# Reading a Nanobody Interface on an Enterobacterial Dehydrogenase

## The target and its site

The target is 2,3-dihydroxy-2,3-dihydro-phenylpropionate dehydrogenase from Enterobacteriaceae, an enzyme that takes part in breaking down aromatic compounds. The sequence shown may be only one domain of it.

Target sequence: MSDLHNESIFITGGGSGLGLALVERFIEEGAQVATLELSAAKVASLRQRFGEHILAVEGNVTCYADYQRAVDQILTRSGKLDCFIGNAGIWDHNASLVNTPAERLETGFHELFNVNVLGYLLGAKACAPALIASEGSMIFTLSMADISSSTLTGA

The binder is a nanobody, numbered sequentially along the chain shown rather than by an antibody scheme.

Starting binder sequence: DVQLVESGGGLVQAGGSLGLSCAASGTDISFYPMGWYRQAPGKQREMVATSRRRRPTEYADSAKGRFTISRDNAKNTVYLQMNSLKPEDTAVYYCNYLKVVPGRGIKNYWGQGTQVTVSS

Co-folded model of the target and the binder:
Amino acid sequence: MSDLHNESIFITGGGSGLGLALVERFIEEGAQVATLELSAAKVASLRQRFGEHILAVEGNVTCYADYQRAVDQILTRSGKLDCFIGNAGIWDHNASLVNTPAERLETGFHELFNVNVLGYLLGAKACAPALIASEGSMIFTLSMADISSSTLTGA
Amino acid sequence: DVQLVESGGGLVQAGGSLGLSCAASGTDISFYPMGWYRQAPGKQREMVATSRRRRPTEYADSAKGRFTISRDNAKNTVYLQMNSLKPEDTAVYYCNYLKVVPGRGIKNYWGQGTQVTVSS
């Protein structure tokens, strides 16, 4: 496993699922981790669990200003940003495979994918100056594990 | 606040060598690109060498093979070793540091410069 000591990592959706697993692993490897998380309860849980090892920022991945505020806090805390991970997958929880007509699966997929891409684009735009300067990287995850869920992007 | 102080300039004969240093304060130079620029009288300031974090070091064509940039992160200092100097290398040499500042974006910091004069 590579050592992430002194790396500054910003991941969206770090309060649950894959995001939380990544947060746990990055902190274990010595990284300074920040996350943008919509749920105040998840933010509180992250702070209680990881203490000073995490910068948990309450905010919406579809709100550019929330990204800007998170990046400013990261730069104040860590002095740089090395990696942005767009991870907050937002899926329509009202849909299920069994109950969705076949002709709507393609349309539903494109609608959810387009909304989730906005969150990734806003994050990329907000992080770009810091990542260009640090010569850092961006990673974007795709998750289709739960298509029966509703999302806060609520289209 | 970030401050950069160059030293090591002087007069040298053509074909000679000179080492420049730039001491930084108010920042950790390992976080961002840092480099050397120069400006001859009546000319625009031009890049000479840029030390990057995760990408290959960049050199101006006029410096390749003769100049070497390096960092000492523990001393918060960047160096420029200049060999096989030519009269056209005569210029004021400036240290540059690029940083992202919260709320303001990318900002360049410059030192006061150090004179290098190469006599023929």

Structures and outcomes alike are computed, not measured: each effect described here rests on how a structure prediction model scores the interface. Whether any of these designs binds in reality is unknown.

The site on the target has two characters. One side is greasy and mostly helical, with Leu75, Ala126, Pro129, Ala130, Ile132 and Ala133. The other is charged, with acidic Glu7, Asp82 and Glu135 near basic Lys80. Asp72 adds another acid beside Leu75.

The starting binder divides its loops between them. In CDR2, Arg52 pairs with the target's Glu135, Arg53 with Asp82, and Arg54 with both Glu7 and Asp82. In CDR1, Phe31 and Tyr32 cover Gly79 and Lys80. CDR3 lies along the helices, with Leu98, Val100, Pro102 and Ile106 touching mainly nonpolar residues. This design is the first baseline.

## CDR3 on the helices, CDR1 and CDR2 at the acidic edge

The first variant carries two CDR3 substitutions, V100A and P102I. Val100 touches the target's Leu75 and Ala130, while Pro102 touches Asp72 and Leu75. The double variant is predicted to be stabilizing for binding, and it becomes the new baseline. Ala100 keeps both of its predecessor's contacts, Ile102 stays against Asp72, and the unchanged Ile106 now also reaches Ile132. That extra nonpolar contact may help, but the two substitutions are not separated, so neither earns the credit.

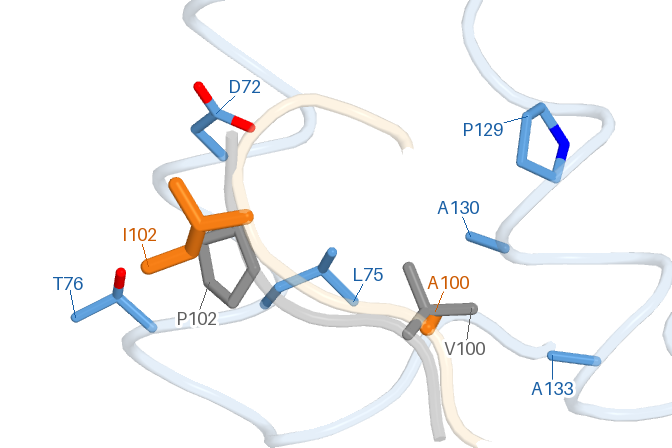
V100A and P102I beside target residues Asp72, Leu75 and Ala130, with the old side chains in gray, the new ones in orange and the target in blue. Here and below, any dashes link polar atoms that lie close in one sampled model; a bond that most other predictions lack is treated as absent in the text.

Next come P33G in CDR1 and R53Y in CDR2. Pro33 rests against the target's Glu135. Arg53 does more: it forms a salt bridge with Asp82, hydrogen-bonds through its side chain to the backbone of Ser134 and through its own backbone to Glu135, and tolerates Lys80 nearby. The P33G and R53Y change badly hurts predicted binding, so the baseline stands. The model offers no reliable placement for either new residue. Tyrosine has no positive charge to offer Asp82, which may contribute, though the glycine could matter as well.

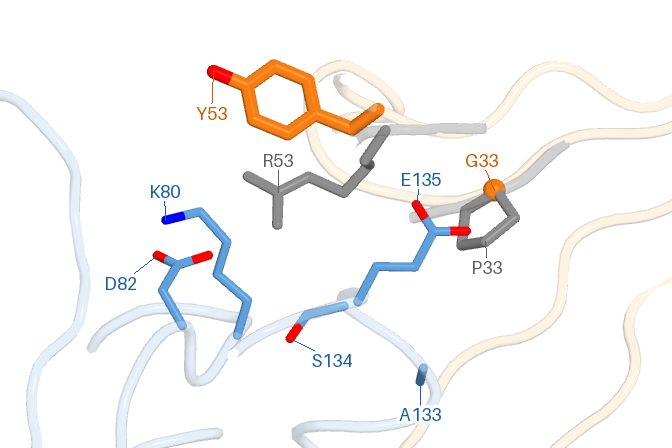
P33G and R53Y laid onto the earlier design's pose, near target residues Lys80, Asp82, Ser134 and Glu135.

Back in CDR3, the next variant combines I102Y with R104H. Ile102 sits on Asp72, and Arg104 hydrogen-bonds to the target's Tyr64 while lying against Gln68. It seems that this pair, when placed in the baseline, is unfavorable to predicted binding, and it is not kept. Tyr102 still touches Asp72. His104 keeps Gln68, adds Val71 and hydrogen-bonds to the backbone of Ala126, but loses Tyr64. With contacts both gained and lost, the interface does not clearly explain the decline.

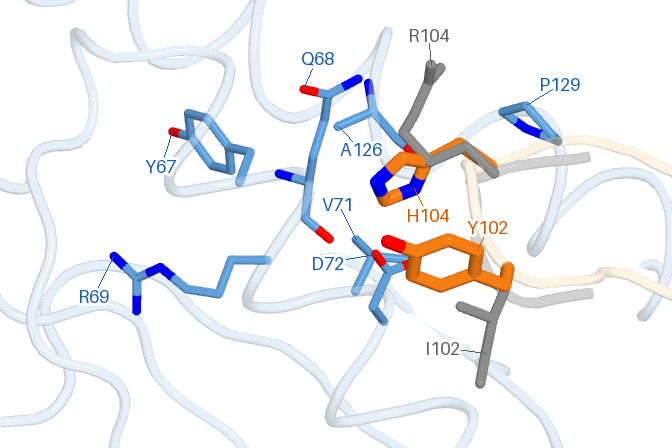
I102Y and R104H near target residues Gln68, Val71, Asp72 and Ala126.

## Pro33, Tyr32 and the surface around Ala133

Here P33I is tried alone, replacing the proline that rests on Glu135. The consequences for predicted binding are severe: it worsens by a large margin, and the baseline is unchanged. Ile33 has no dependable modelled position, so there are no contacts from which to read a cause.

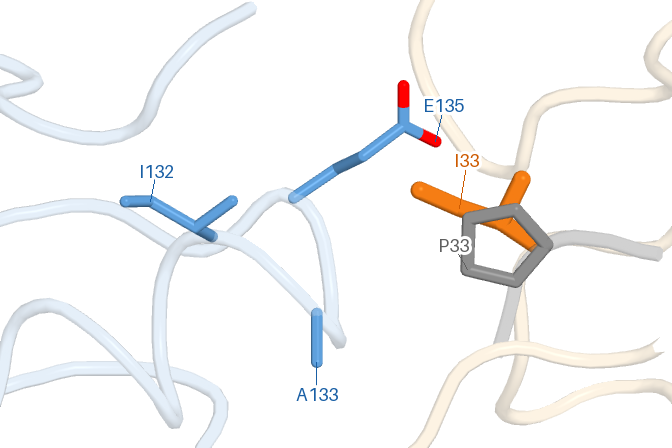
P33I near target residues Ile132, Ala133 and Glu135.

The next variant pairs Y32F in CDR1 with I106L in CDR3. Tyr32 hydrogen-bonds to the backbone of the target's Gly79 and covers Lys80, Ala133 and Ser134; Ile106 touches Pro129 and Ile132. This variant is predicted to be strongly destabilizing for binding, and it is set aside. Neither new side chain is placed with confidence. Phenylalanine keeps the aromatic ring but lacks the hydroxyl needed for tyrosine's hydrogen bond, a plausible part of the loss, although I106L may share the blame.

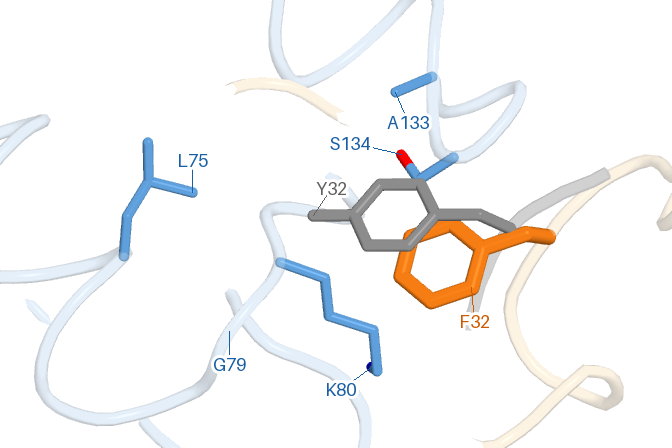
Y32F near target residues Gly79, Lys80, Ala133 and Ser134.

L98P tests a CDR3 residue with a single listed contact, Ala133 of the target. The change is neutral for predicted binding, and the baseline is retained. Pro98 only grazes Ala133, and Arg54 no longer lies against Glu135. Leu98 probably contributes little, since its small nonpolar contact can shrink at no clear cost.

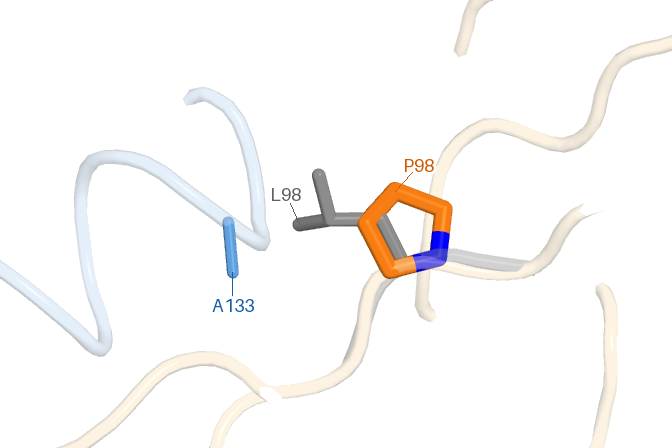
L98P near target residue Ala133.

R55L and A100L are then made together. Arg55 lies against Glu135, and Ala100 touches Leu75 and Ala130. It seems that the pair, placed in the baseline, is highly unfavorable to predicted binding, so it goes no further. The model cannot settle either leucine. One removes a positive charge beside an acid and the other adds bulk on the helices; either could be responsible.

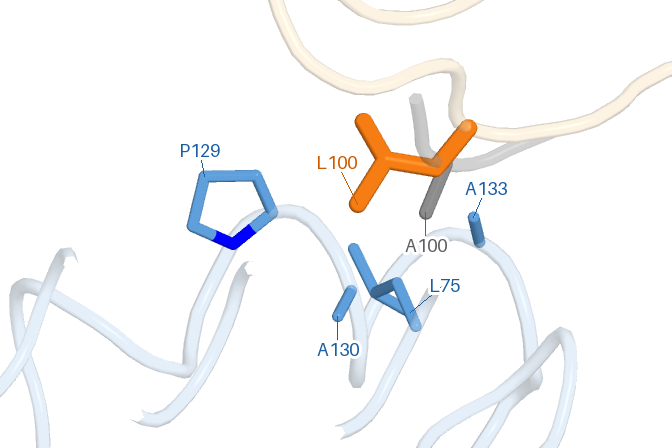
A100L near target residues Leu75, Pro129, Ala130 and Ala133.

## Tyr32, Ile102 and Arg53 one at a time

Y32R replaces the tyrosine that hydrogen-bonds to Gly79's backbone and covers Lys80, Ala133 and Ser134. With this single substitution, predicted binding worsens greatly, and the baseline remains. Arg32 has no trustworthy pose. A likely reason is that it brings a positive charge towards the target's Lys80 while giving up the aromatic ring.

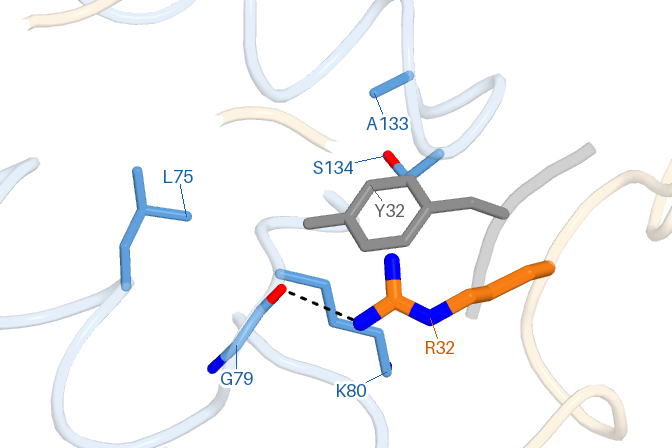
Y32R near target residues Gly79, Lys80, Ala133 and Ser134.

I102W puts a much larger side chain where Ile102 meets Asp72. The variant is predicted to be markedly destabilizing for binding and is not adopted. Trp102 cannot be placed reliably, perhaps because it is simply too bulky for this spot.

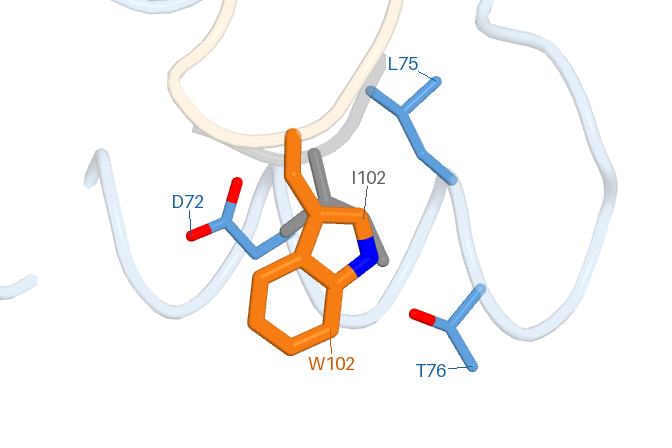
I102W near target residues Asp72, Leu75 and Thr76.

R53V isolates the arginine that bridges to Asp82 and hydrogen-bonds to the backbone of Ser134. The change hurts predicted binding, though not drastically, and the baseline holds its place. Val53 keeps only its own backbone hydrogen bond to Glu135, while Arg54 gains a side-chain hydrogen bond to that residue's backbone. The missing positive charge opposite Asp82 is the likeliest cause.

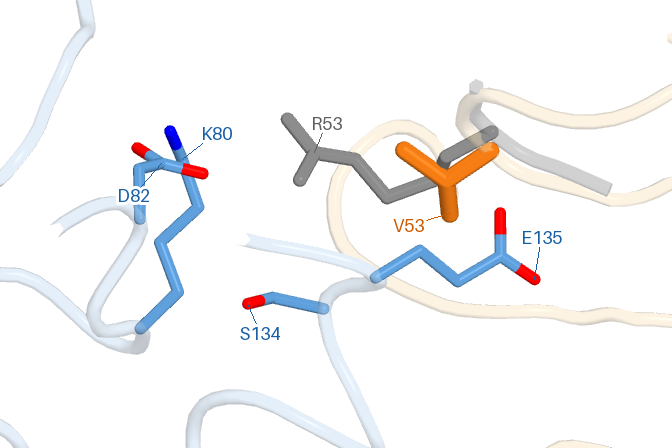
R53V near target residues Lys80, Asp82, Ser134 and Glu135.

Y32S shrinks the CDR1 tyrosine, with its hold on Gly79, Lys80, Ala133 and Ser134, to a small polar residue. It seems that this substitution, too, is unfavorable to predicted binding, by a plain rather than a large margin, and it is not carried forward. Ser32 hydrogen-bonds to the backbone of Ala133, but the other contacts disappear, and Arg54 no longer lies against Glu135. One polar contact probably cannot replace the surface a tyrosine covers.

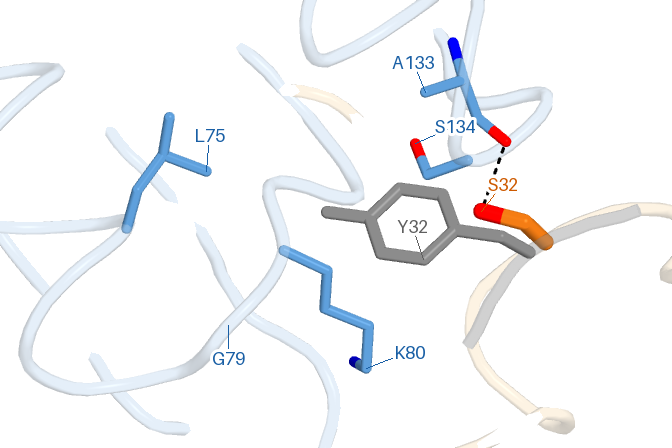
Y32S near target residues Gly79, Lys80, Ala133 and Ser134.

## Pairs across the loops, and position 104

Y32R now appears with R55N, altering both the tyrosine over Lys80 and the arginine against Glu135. Predicted binding worsens by a large margin, and the baseline is kept. Neither residue has a confident position. Y32R alone already gives a loss of this class, so the pair says little about R55N.

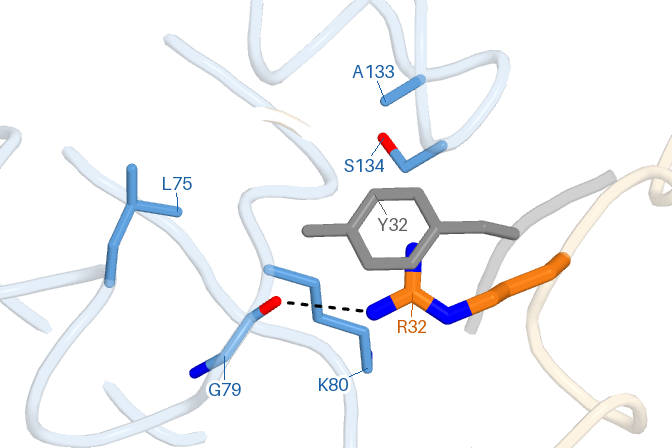
Y32R near target residues Gly79, Lys80, Ala133 and Ser134.

R53N is paired with G103A. Arg53 makes the contacts with Asp82, Ser134 and Glu135 already described, while Gly103 hydrogen-bonds through its backbone to Asp72. The double variant is predicted to be strongly destabilizing for binding and is dropped. Both replacements lack a dependable pose. Asparagine is polar but uncharged, so losing the pairing with Asp82 may contribute; the share due to G103A is unknown.

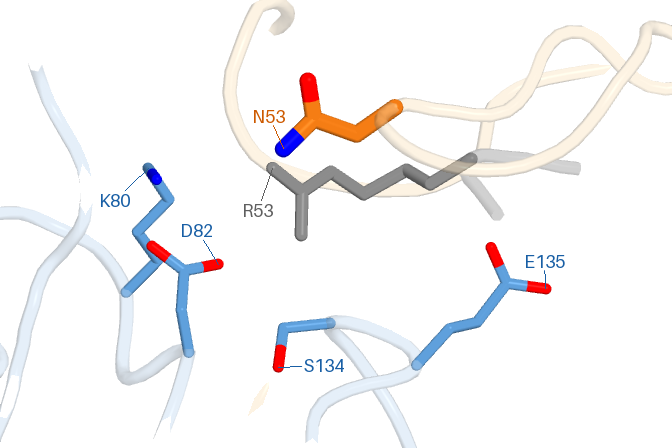
R53N near target residues Lys80, Asp82, Ser134 and Glu135.

Y32L comes with R55W, again touching the tyrosine over Lys80 and the arginine on Glu135. The change hurts predicted binding severely, leaving the baseline as it was. Neither side chain is placed with confidence. Leucine offers neither an aromatic ring nor a hydroxyl, and tryptophan carries no charge for Glu135, but the two effects cannot be told apart.

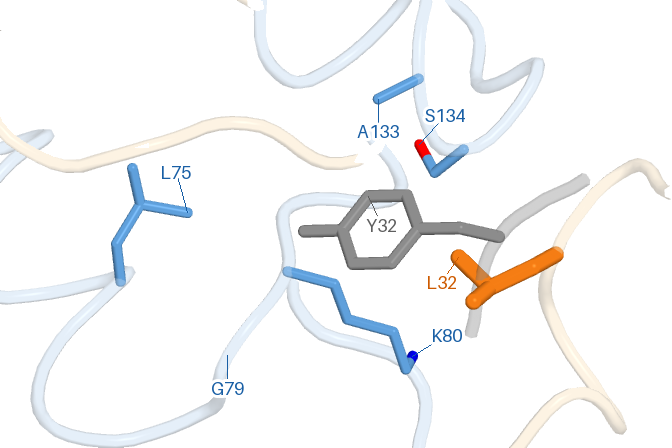
Y32L near target residues Gly79, Lys80, Ala133 and Ser134.

P33K and I102P come next, the second restoring the starting residue at 102. Pro33 rests on Glu135 and Ile102 on Asp72. It seems that the pair is unfavorable to predicted binding in the baseline, by a plain margin, and it is declined. Lys33 makes only faint contact with Ala133 and Glu135, Pro102 touches Asp72 and Leu75, and Arg55 gains a salt bridge with Glu135. These contacts do not account for the loss.

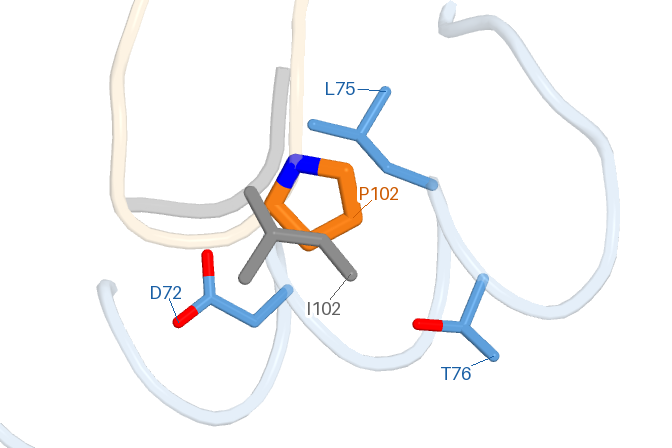
I102P near target residues Asp72, Leu75 and Thr76.

R104Y revisits the arginine that hydrogen-bonds to Tyr64 and lies against Gln68. With this single substitution, predicted binding improves, and the variant becomes the baseline. Tyr104 hydrogen-bonds to both the side chain and the backbone of Lys125 and lies against Ala126 and Pro129. An aromatic side chain with a hydroxyl probably suits this spot because it can serve nonpolar and polar neighbors at once.

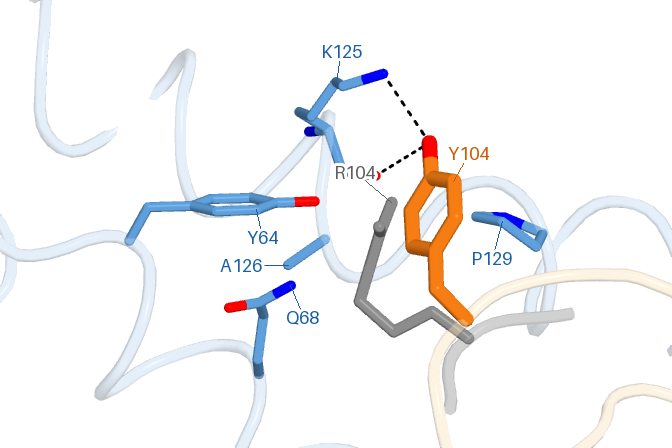
R104Y near target residues Tyr64, Gln68, Lys125, Ala126 and Pro129.

## The assembled interface

The last baseline is the best design overall. It differs from the start by V100A, P102I and R104Y, and its predicted improvement over the start is large, although the modelled interface is only moderately confident.

Final binder sequence: DVQLVESGGGLVQAGGSLGLSCAASGTDISFYPMGWYRQAPGKQREMVATSRRRRPTEYADSAKGRFTISRDNAKNTVYLQMNSLKPEDTAVYYCNYLKAVIGYGIKNYWGQGTQVTVSS

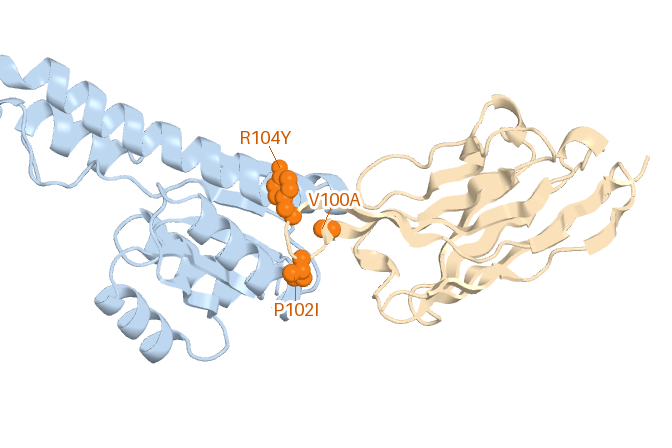
The whole final complex, with the target in pale blue, the binder in pale orange, and the side chains at 100, 102 and 104 that differ from the start as orange spheres.

## What this target wants from a binder

The predictions favor a binder with two matched halves. Against the acidic edge, they favor positive charge in CDR2. Arg53 has the clearest support: valine alone weakens predicted binding, and tyrosine and asparagine fare worse still, though each in a pair. Arg52 and Arg54 make suitable salt bridges but are never tested. Arg55 changes only alongside other residues, so its importance remains open.

In CDR1, position 32 favors tyrosine, which combines an aromatic surface with a hydrogen bond to Gly79's backbone. Arginine and serine each lose ground alone; phenylalanine and leucine do so in pairs. Pro33 is also best left alone: isoleucine is costly by itself, and glycine and lysine accompany losses in pairs, for reasons the contacts do not reveal.

Along the helices, CDR3 favors side chains of fitting size. Alanine at 100 and isoleucine at 102 work as a pair, tryptophan at 102 is best avoided, and position 98 has some freedom. At 104, tyrosine is favored for its reach to Lys125, Ala126 and Pro129, while histidine is seen only in a losing pair. In short, keep the charge facing the acids, the tyrosine over Gly79 and Lys80, and excess bulk away from Asp72.